Researcher: What surface does this antibody Fv cover on its target, an S1 RNA-binding domain-containing protein?

Target: MSIAKGQIVEGVVTGITNFGAFIELPGGITGLVHISEVADTYVKDVNDFLKDRDKVKVKVINIDDKGKIGLSIRQAKVKPKKPDISFEDKLSKFIKDSEEKLAFLKKNTEQKRRRNSRS

Starting design: VH: EVQLVESGGGLVQPGGSLRLSCAASGFTFSDSEMHWVRQAPGKGLEWVASINPYNGGTSYADSVKGRFTISADTSKNTAYLQMNSLRAEDTAVYYCARGSFDTSNKYFVDQAIDYWGQGTLVTVSS VL: DIQMTQSPSSLSASVGDRVTITCRASQSIGYDLAWYQQKPGKAPKLLIYSADTLQSGVPSRFSGSRSGTDFTLTISSLQPEDFATYYCQQDNISTPPLTFGQGTKVEIK

Predicted complex (target, then binder):
């Protein structure tokens, strides 16, 4: 099963840390849910929301140039009321195109920032 | 500053036991992996065991499975290596090391074993 | 189990030389590869993590790269303090064993 940005899949919690949770996805691939992406409310301790071996739905929000996968539990909660959307389809396309451009630029910047932040 | 201080090494006869300690300070112990790595005199580095203090997961090299037990006490910020049924080939300097995570990017994380203790010598001899 | 084959076992070089050390994993390990420097009587020191990311405080003459299961540590211009033994390691706790290469001793020519 290939994993793509925007996809919602079920995974299993395999590790909990102070910065988030590691999630094993179908195919044995591991991704990270950052603490800010665990819930819509402020999360002080990931252990208050997740336990090892929990099954959780996650959205793939980023894939880096090394194949590492960023996940979100918060964004996988998808049941907003859908508006009448001809205008919103056009706006969403514009926003999506802009996000893709920003994600490309962010990927180049992330290589530099990752190196600097290890200290 | 991060500090890791090993202790508990010494001379022991074959079949004996020792318990090594790794006292940690200067970081949040529960956020870090802990590793034991050994180096026999004049030889290279050999991974021995690892523990994740926040969920208790452990792993061992095949050469020590069933004889060595890694553990941690988060209330004391200390990792341990219980070594039983010691053999001459277990003679080495034993290092503890911290595994940390680069968390600057909220999309992904990299691991690194970035701080090492000074080592403690274990000699297994008749 | 993952095996890490490091080459050469030793090398002699002069100050200013470009030094290249290679490490081959017996199976895919992605980017979960670290490089360490060790001087006699001292603990190892991390140089590179994630195959190509330079650890903070490590001089920029050190670099790492990956091509499939082949990994390379490069010292672009060898300095007197760089004479040491270098080790690679598969360092992901989720995929044990966390195997080291056998080491490469870099000696003064």
């Amino acid at each position: 099963m290939s994993i793509a940005k925007g996809q919602i899949v079920e995974g299993v919690v395999t590790g909990i840390t102070n910065f988030g949770a590691f999630i094993e996805l179908p195919g044995g691939i591991t991704g990270l849910v950052h603490i800010s992406e665990v819930a819509d409310t402020y999360v002080k301790d990931v252990n208050d929301f997740l336990k090892d071996r929990d099954k959780v739905k996650v959205k793939v929000i980023n894939i880096d140039d090394k194949g590492k996968i960023g996940l979100s539990i918060r964004q996988a909660k998808v049941k907003p009321k859908k508006p009448d959307i001809s205008f919103e389809d056009k706006l969403s396309k514009f926003i999506k195109d802009s996000e893709e451009k920003l994600a490309f630029l962010k990927k180049n910047t992330e290589q530099k920032r990752r190196r600097n932040s290890r200290s | 500053e991060v500090q890791l201080v090993e202790s508990g090494g010494g001379l022991v006869q074959p079949g004996g036991s020792l318990r090594l300690s790794c006292a940690a300070s200067g970081f949040t112990f529960s956020d870090s992996e802990m590793h034991w790595v050994r180096q026999a005199p004049g030889k290279g580095l050999e991974w021995v065991a690892s523990i994740n203090p926040y969920n208790g997961g452990t792993s061992y090299a095949d050469s020590v499975k069933g004889r060595f037990t890694i553990s941690a006490d988060t209330s004391k910020n200390t990792a341990y290596l219980q070594m039983n049924s010691l053999r001459a080939e277990d003679t080495a300097v034993y290092y503890c090391a911290r595994g940390s995570f680069d968390t600057s990017n909220k999309y992904f994380v990299d691991q690194a074993i970035d701080y090492w203790g000074q080592g403690t010598l274990v000699t297994v001899s008749s | 189990d993952i095996q890490m084959t490091q080459s050469p076992s030793s090398l002699s070089a002069s100050v200013g030389d470009r030094v290249t050390i290679t490490c081959r994993a017996s199976q895919s390990i992605g980017y979960d590869l670290a490089w360490y420097q060790q001087k006699p009587g001292k603990a190892p020191k991390l140089l590179i993590y994630s195959a190509d990311t330079l650890q903070s405080g490590v001089p920029s003459r050190f670099s790492g790269s990956r091509s499939g299961t082949d990994f390379t540590l490069t010292i672009s211009s060898l300095q007197p303090e760089d004479f040491a033994t270098y080790y690679c390691q598969q360092d992901n706790i989720s995929t044990p064993p966390l195997t080291f290469g056998q080491g490469t001793k870099v000696e003064i020519k």

Modeller: It covers strands and loops where hydrophobic side chains lie beside charged ones. All structures and outcomes here are computed, not measured. Binder residues carry HC or LC, numbered sequentially along the heavy or light chain; the others are the target's.

In CDR-H3, HC Phe101 and HC Val109 cover Phe19 and Phe22. Nearby, HC Asp110 and LC Asp52 form salt bridges with Lys68 and Lys66, respectively.

Researcher: What about HC Asp102→Gln, HC Lys106→Ser and LC Tyr31→Asp?

Modeller: A predicted loss. Originally HC Lys106 rests against His34 and LC Tyr31 against Lys66. Shorter side chains may give up that packing, but the mutant has no reliable pose.

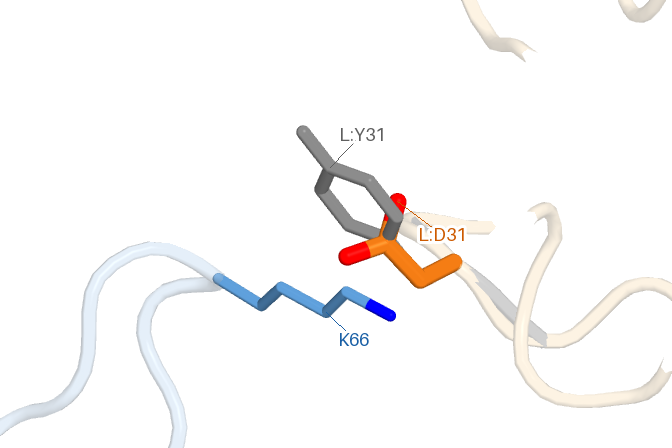
LC Tyr31→Asp is overlaid on the earlier pose near Lys66, with the old side chain gray, the new orange and target residues blue. In every panel, a dashed line is a polar contact in that particular model; the description keeps to bonds found in a majority of the models.

Researcher: And HC Ser104→Asn with LC Tyr49→Trp, LC Ser50→Ala and LC Gln55→Lys?

Modeller: Inferior by the score. Only LC Ser50 starts with a steady contact, a hydrogen bond from its backbone to Lys66. Alanine could keep that, and the new pose is uncertain, so the loss is unexplained.

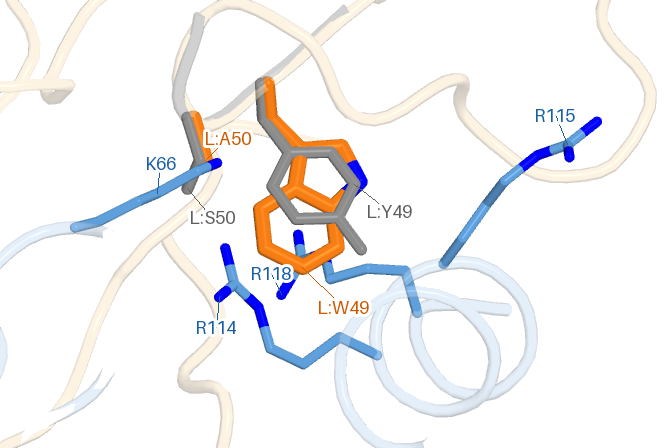
LC Tyr49→Trp and LC Ser50→Ala are overlaid near Lys66, Arg114, Arg115 and Arg118.

Researcher: HC Ser100→Tyr, in CDR-H3?

Modeller: Essentially a tie, so the baseline stays. The pose shifts, but neither residue steadily touches the target.

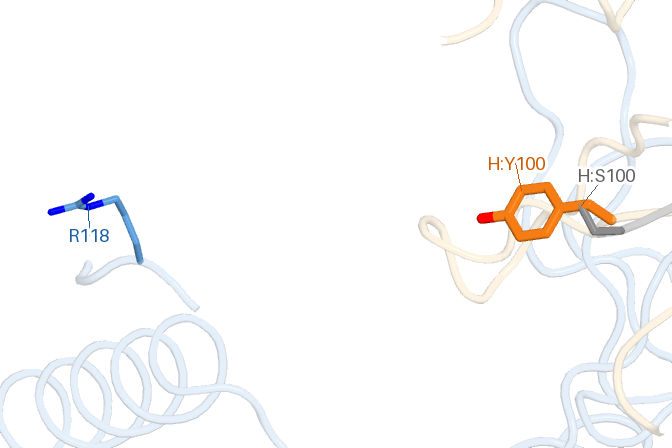
HC Ser100→Tyr appears with Arg118.

Researcher: How about HC Ser100→Arg, HC Asp114→Gln, LC Tyr49→Asp and LC Ser56→Asp?

Modeller: That is a predicted loss. All four alter charge at positions without steady target contacts, and no dependable pose emerges to show the cause.

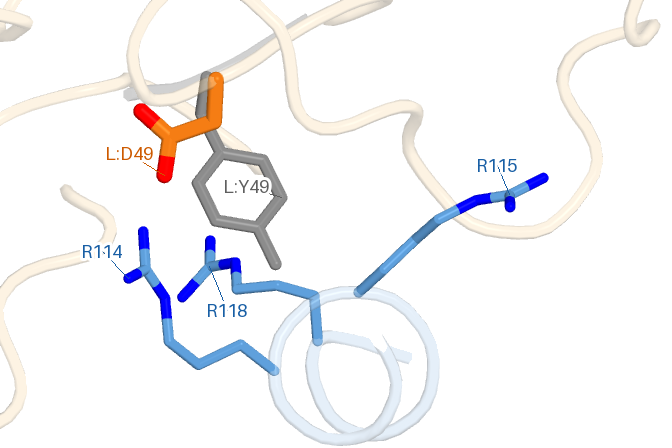
LC Tyr49→Asp is overlaid near Arg114, Arg115 and Arg118.

Researcher: HC Lys106→Leu with HC Phe108→Lys?

Modeller: This mutant is inferior by the score. In the baseline, HC Lys106 meets His34, and HC Phe108 lies against Asp64 and Lys68. Trading a ring for a positive charge beside Lys68 could hurt, though the pose is unresolved and neither change is isolated.

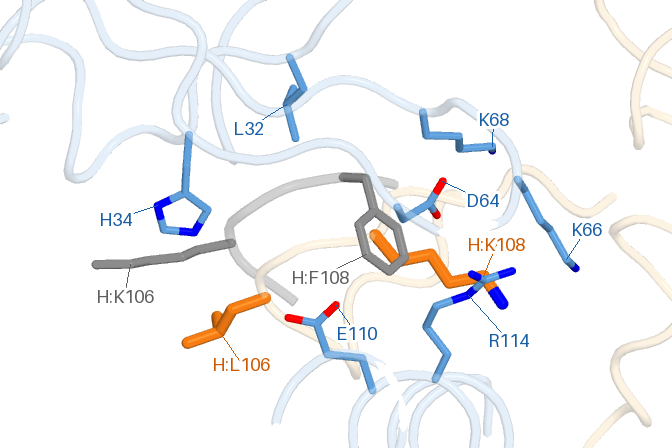
HC Phe108→Lys and HC Lys106→Leu are overlaid near His34, Asp64 and Lys68.

Researcher: HC Asn55→Trp, in CDR-H2, with HC Lys106→Tyr?

Modeller: A predicted gain, and both enter the baseline. The asparagine only grazes Thr14 and Gly15; tryptophan covers Gly15, Ile16 and Asp52 and hydrogen-bonds to the Ile16 backbone. Tyrosine keeps the His34 contact, packs against Glu37 and hydrogen-bonds to Ser36 and Glu37. Both offer a broad ring with a polar group, so either could help. As the pose shifts, HC Asn52 also bonds to the Ile16 backbone, while HC Asp31 loses packing against Asn18.

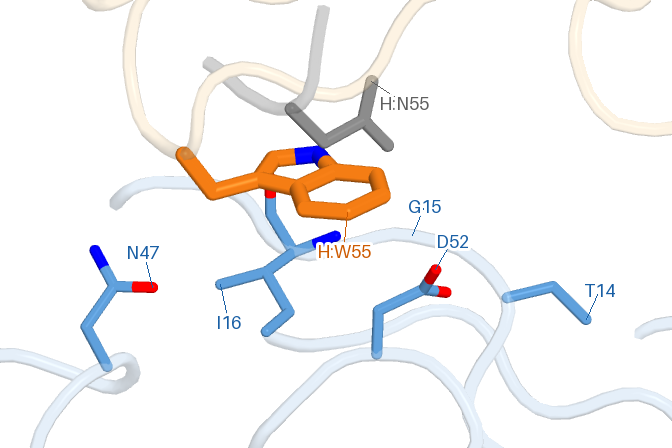
HC Asn55→Trp appears with Gly15, Ile16 and Asp52.

Researcher: What of HC Trp55→Glu, HC Arg98→Gly, HC Asp102→Tyr and LC Thr53→Arg?

Modeller: A large predicted loss, with no trustworthy pose. Glutamate would replace the tryptophan's packing with a negative charge near Asp52, and arginine would add a positive one where LC Thr53 brushes Lys66. Repulsion is plausible, but the other changes could disturb CDR-H3.

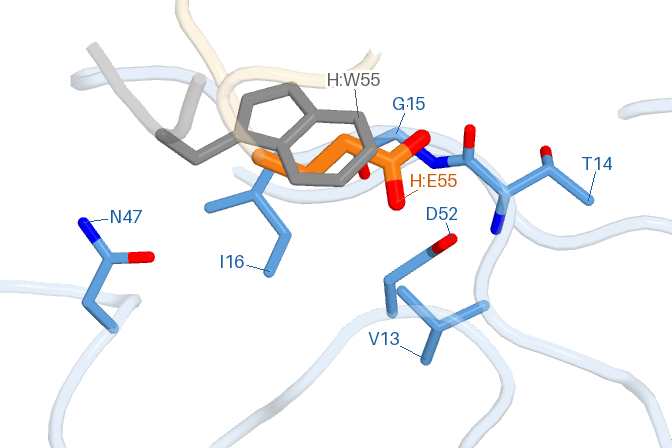
HC Trp55→Glu is overlaid near Gly15, Ile16 and Asp52.

Researcher: HC Tyr106→Arg alone?

Modeller: About level, and tyrosine stays. Arginine keeps the His34 packing and Ser36 hydrogen bond and forms a salt bridge with Glu37. Apparently either long, polar side chain suits this patch.

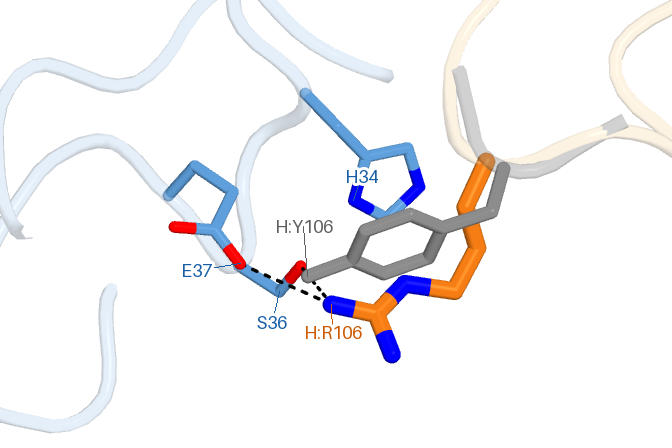
HC Tyr106→Arg appears with His34, Ser36 and Glu37.

Researcher: HC Tyr107→Leu with LC Ser94→Asp?

Modeller: Far inferior by the score. HC Tyr107 lies against Ile61 and Asn62, while LC Ser94 skims Thr14, Phe22 and Thr30. Losing the ring or placing a charge near Phe22 might be costly, but the mutant cannot be placed confidently.

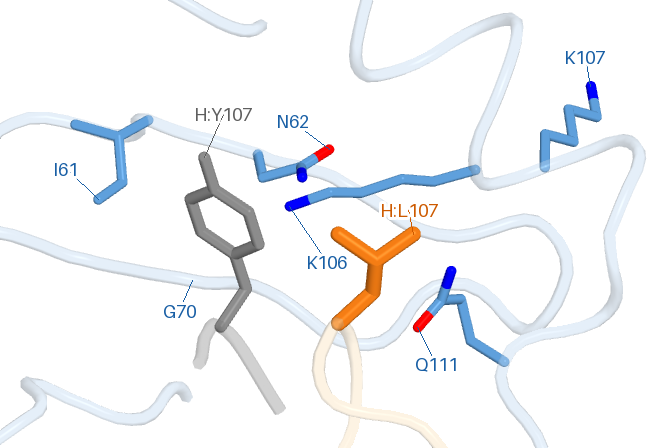
HC Tyr107→Leu is overlaid near Ile61, Asn62 and Gly70.

Researcher: And HC Arg98→Val, HC Ser104→Thr and LC Ser56→Phe?

Modeller: They bring a large predicted loss. None of the original residues steadily contacts the target, and the new pose is uncertain, so contacts offer no explanation. HC Arg98, at the base of CDR-H3, might support the loop's shape.

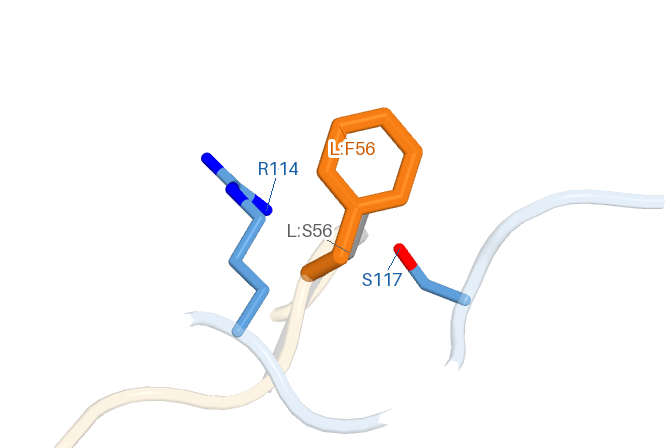
LC Ser56→Phe is overlaid near Arg114 and Ser117.

Researcher: LC Ile93→Leu, in CDR-L3?

Modeller: No real difference, so isoleucine remains. Neither isomer holds a target contact. The pose moves, and HC Tyr106 trades its Ser36 hydrogen bond for packing.

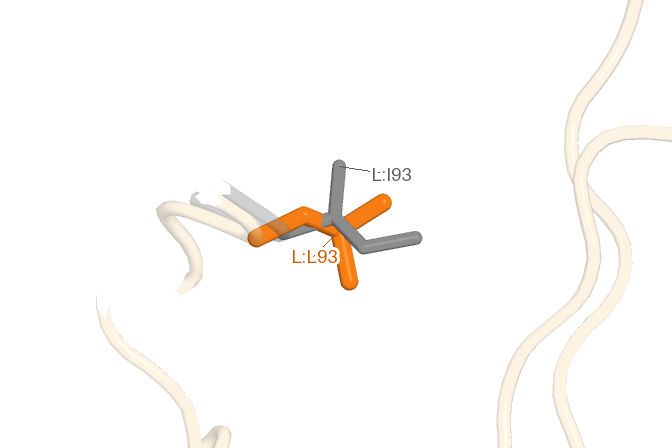
LC Ile93→Leu appears with no target residue close enough to draw.

Researcher: LC Thr95→His, in the same loop?

Modeller: Superior by the score, making it the baseline. Threonine has no steady contact, whereas histidine touches Gly28 and hydrogen-bonds to its backbone and to Thr30. The larger polar ring probably spans a gap that threonine cannot. The pose shifts, with HC Tyr106 again exchanging its Ser36 bond for packing.

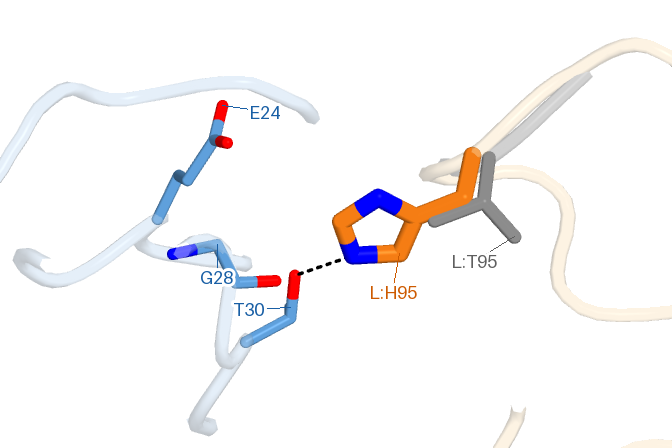
LC Thr95→His appears with Glu24, Gly28 and Thr30.

Researcher: What about HC Trp55→Met, HC Tyr106→Ser and HC Asp110→Gln?

Modeller: A large predicted loss. Methionine gives up the tryptophan's contacts and barely reaches Thr14. Serine keeps His34 but loses Ser36 and Glu37, and neutral glutamine forfeits the Lys68 salt bridge. The hydrogen bonds from HC Val109 to Lys68 and LC His95 to Thr30 also go. No single change can take the blame.

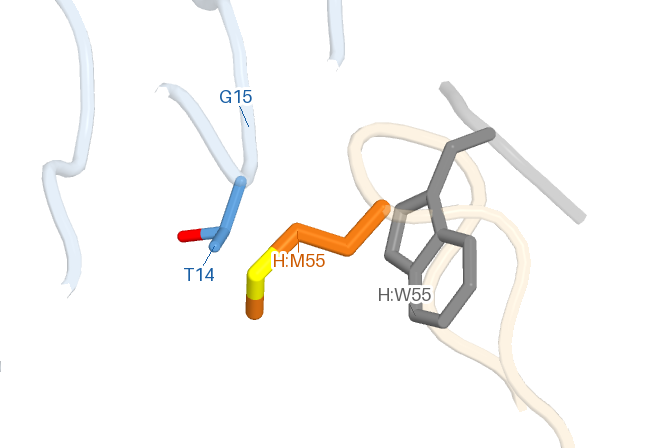
HC Trp55→Met appears near Thr14 and Gly15, with the old binder laid onto the new pose.

Researcher: HC Tyr106→Lys, LC Tyr31→Asp and LC Gln55→Glu?

Modeller: The mutant is far inferior by the score. Lysine keeps His34 and forms a salt bridge with Glu37, but lacks tyrosine's wider packing. LC Asp31 still touches Lys66, and LC position 55 stays out of contact. Elsewhere, LC Ser50 loses its Lys66 bond and HC Phe108 leaves Gly70. The new charge pair seemingly cannot compensate.

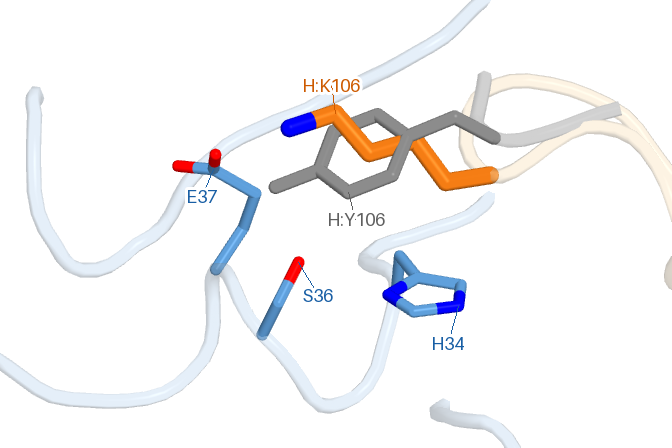
HC Tyr106→Lys appears with His34, Ser36 and Glu37.

Researcher: How about HC Gly57→Arg with LC Asp32→Tyr, LC Ile93→Leu and LC Pro96→Thr?

Modeller: A predicted gain, and all four carry forward. None of the old residues has a steady contact. From CDR-H2, arginine reaches the Thr14 backbone and forms a salt bridge with Asp52, though it nears the like-charged Arg53. LC Leu93 packs against Phe22 and Thr30, LC Tyr32 grazes Thr30 and Lys68, and LC Thr96 makes no lasting contact.

HC Trp55 switches its hydrogen bond to Asn47, while the bonds from HC Val109 to Lys68 and LC His95 to Gly28 disappear. Leucine alone is neutral in an earlier baseline, so any benefit from it probably depends on context.

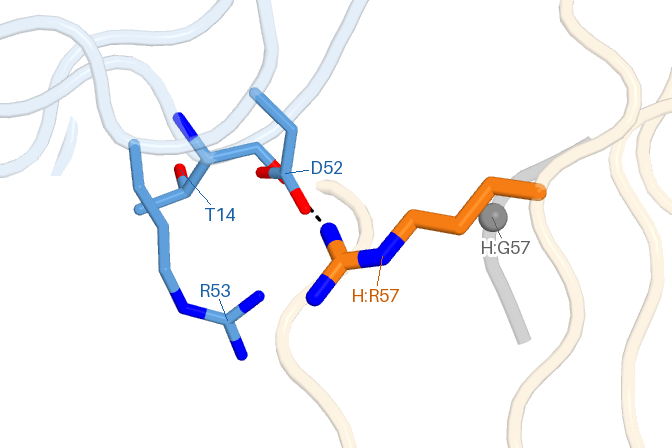
HC Gly57→Arg appears with Thr14, Asp52 and Arg53.

Researcher: And HC Trp55→Asn, HC Ser100→Trp and LC Asn92→Thr?

Modeller: Superior by the score, so these join the baseline. Asparagine surrenders the tryptophan's packing and only brushes Ile16 and Asn47, but HC Tyr54 now packs against Asn47 and HC Arg57 against Asp52, perhaps compensating. LC Thr92 turns a glancing contact with Thr30 into a hydrogen bond from its own backbone, and the LC Leu93 backbone bonds to Thr14. HC Trp100, like the serine, has no steady contact. The individual contributions are unresolved.

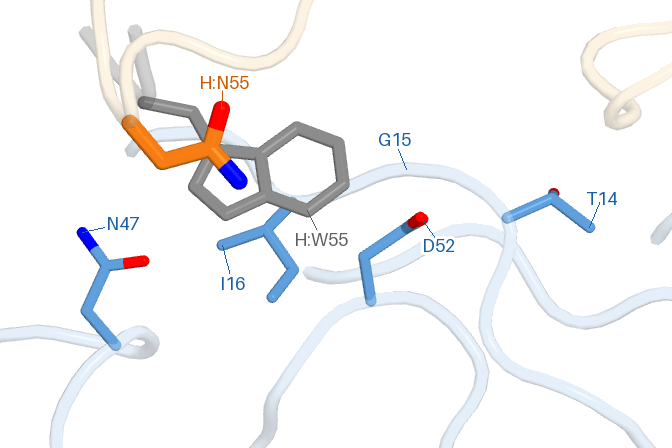
HC Trp55→Asn appears with Ile16, Asn47 and Asp52.

Researcher: Which design is best overall?

Modeller: That latest baseline, far superior to the start by the score and with a confidently predicted interface.

Its sequence: VH: EVQLVESGGGLVQPGGSLRLSCAASGFTFSDSEMHWVRQAPGKGLEWVASINPYNGRTSYADSVKGRFTISADTSKNTAYLQMNSLRAEDTAVYYCARGWFDTSNYYFVDQAIDYWGQGTLVTVSS VL: DIQMTQSPSSLSASVGDRVTITCRASQSIGYYLAWYQQKPGKAPKLLIYSADTLQSGVPSRFSGSRSGTDFTLTISSLQPEDFATYYCQQDTLSHTPLTFGQGTKVEIK

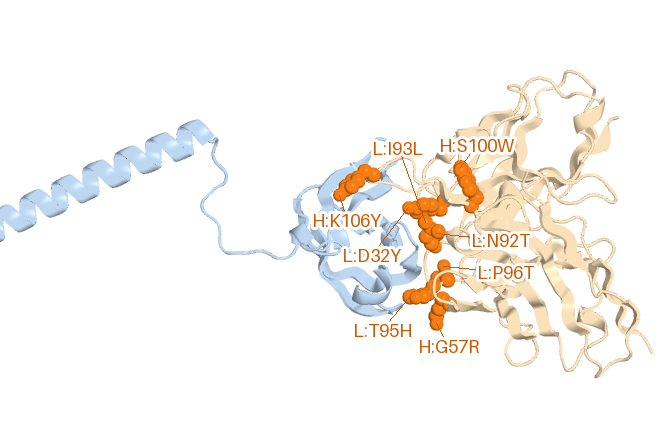
The final complex shows the target pale blue, the binder pale orange and side chains that differ from the start as orange spheres.

Researcher: What does this target want from a binder?

Modeller: The predictions favor a hydrophobic CDR-H3 center: HC Phe101 and HC Val109 over Phe19 and Phe22, HC Tyr107 against Ile61 and Asn62, and HC Phe108 against Asp64 and Lys68. At HC position 106, tyrosine or arginine suits His34, Ser36 and Glu37.

Around that, they favor complementary charges: HC Asp110 for Lys68, LC Asp52 for Lys66 and HC Arg57 for the target's Asp52. CDR-L3 supplies backbone hydrogen bonds, LC Leu93 against Phe22, and LC His95, the only change with an isolated gain, which ends up bonding to Asp52 and Arg53. HC Tyr54 covers Ile16 through Asn18, and in this setting HC position 55 needs no large ring.

They disfavor mutants that shrink HC position 106, remove the rings at HC positions 107 or 108, neutralize HC Asp110, or replace HC Arg98 or LC Tyr31, although each of those warnings rests on combined changes.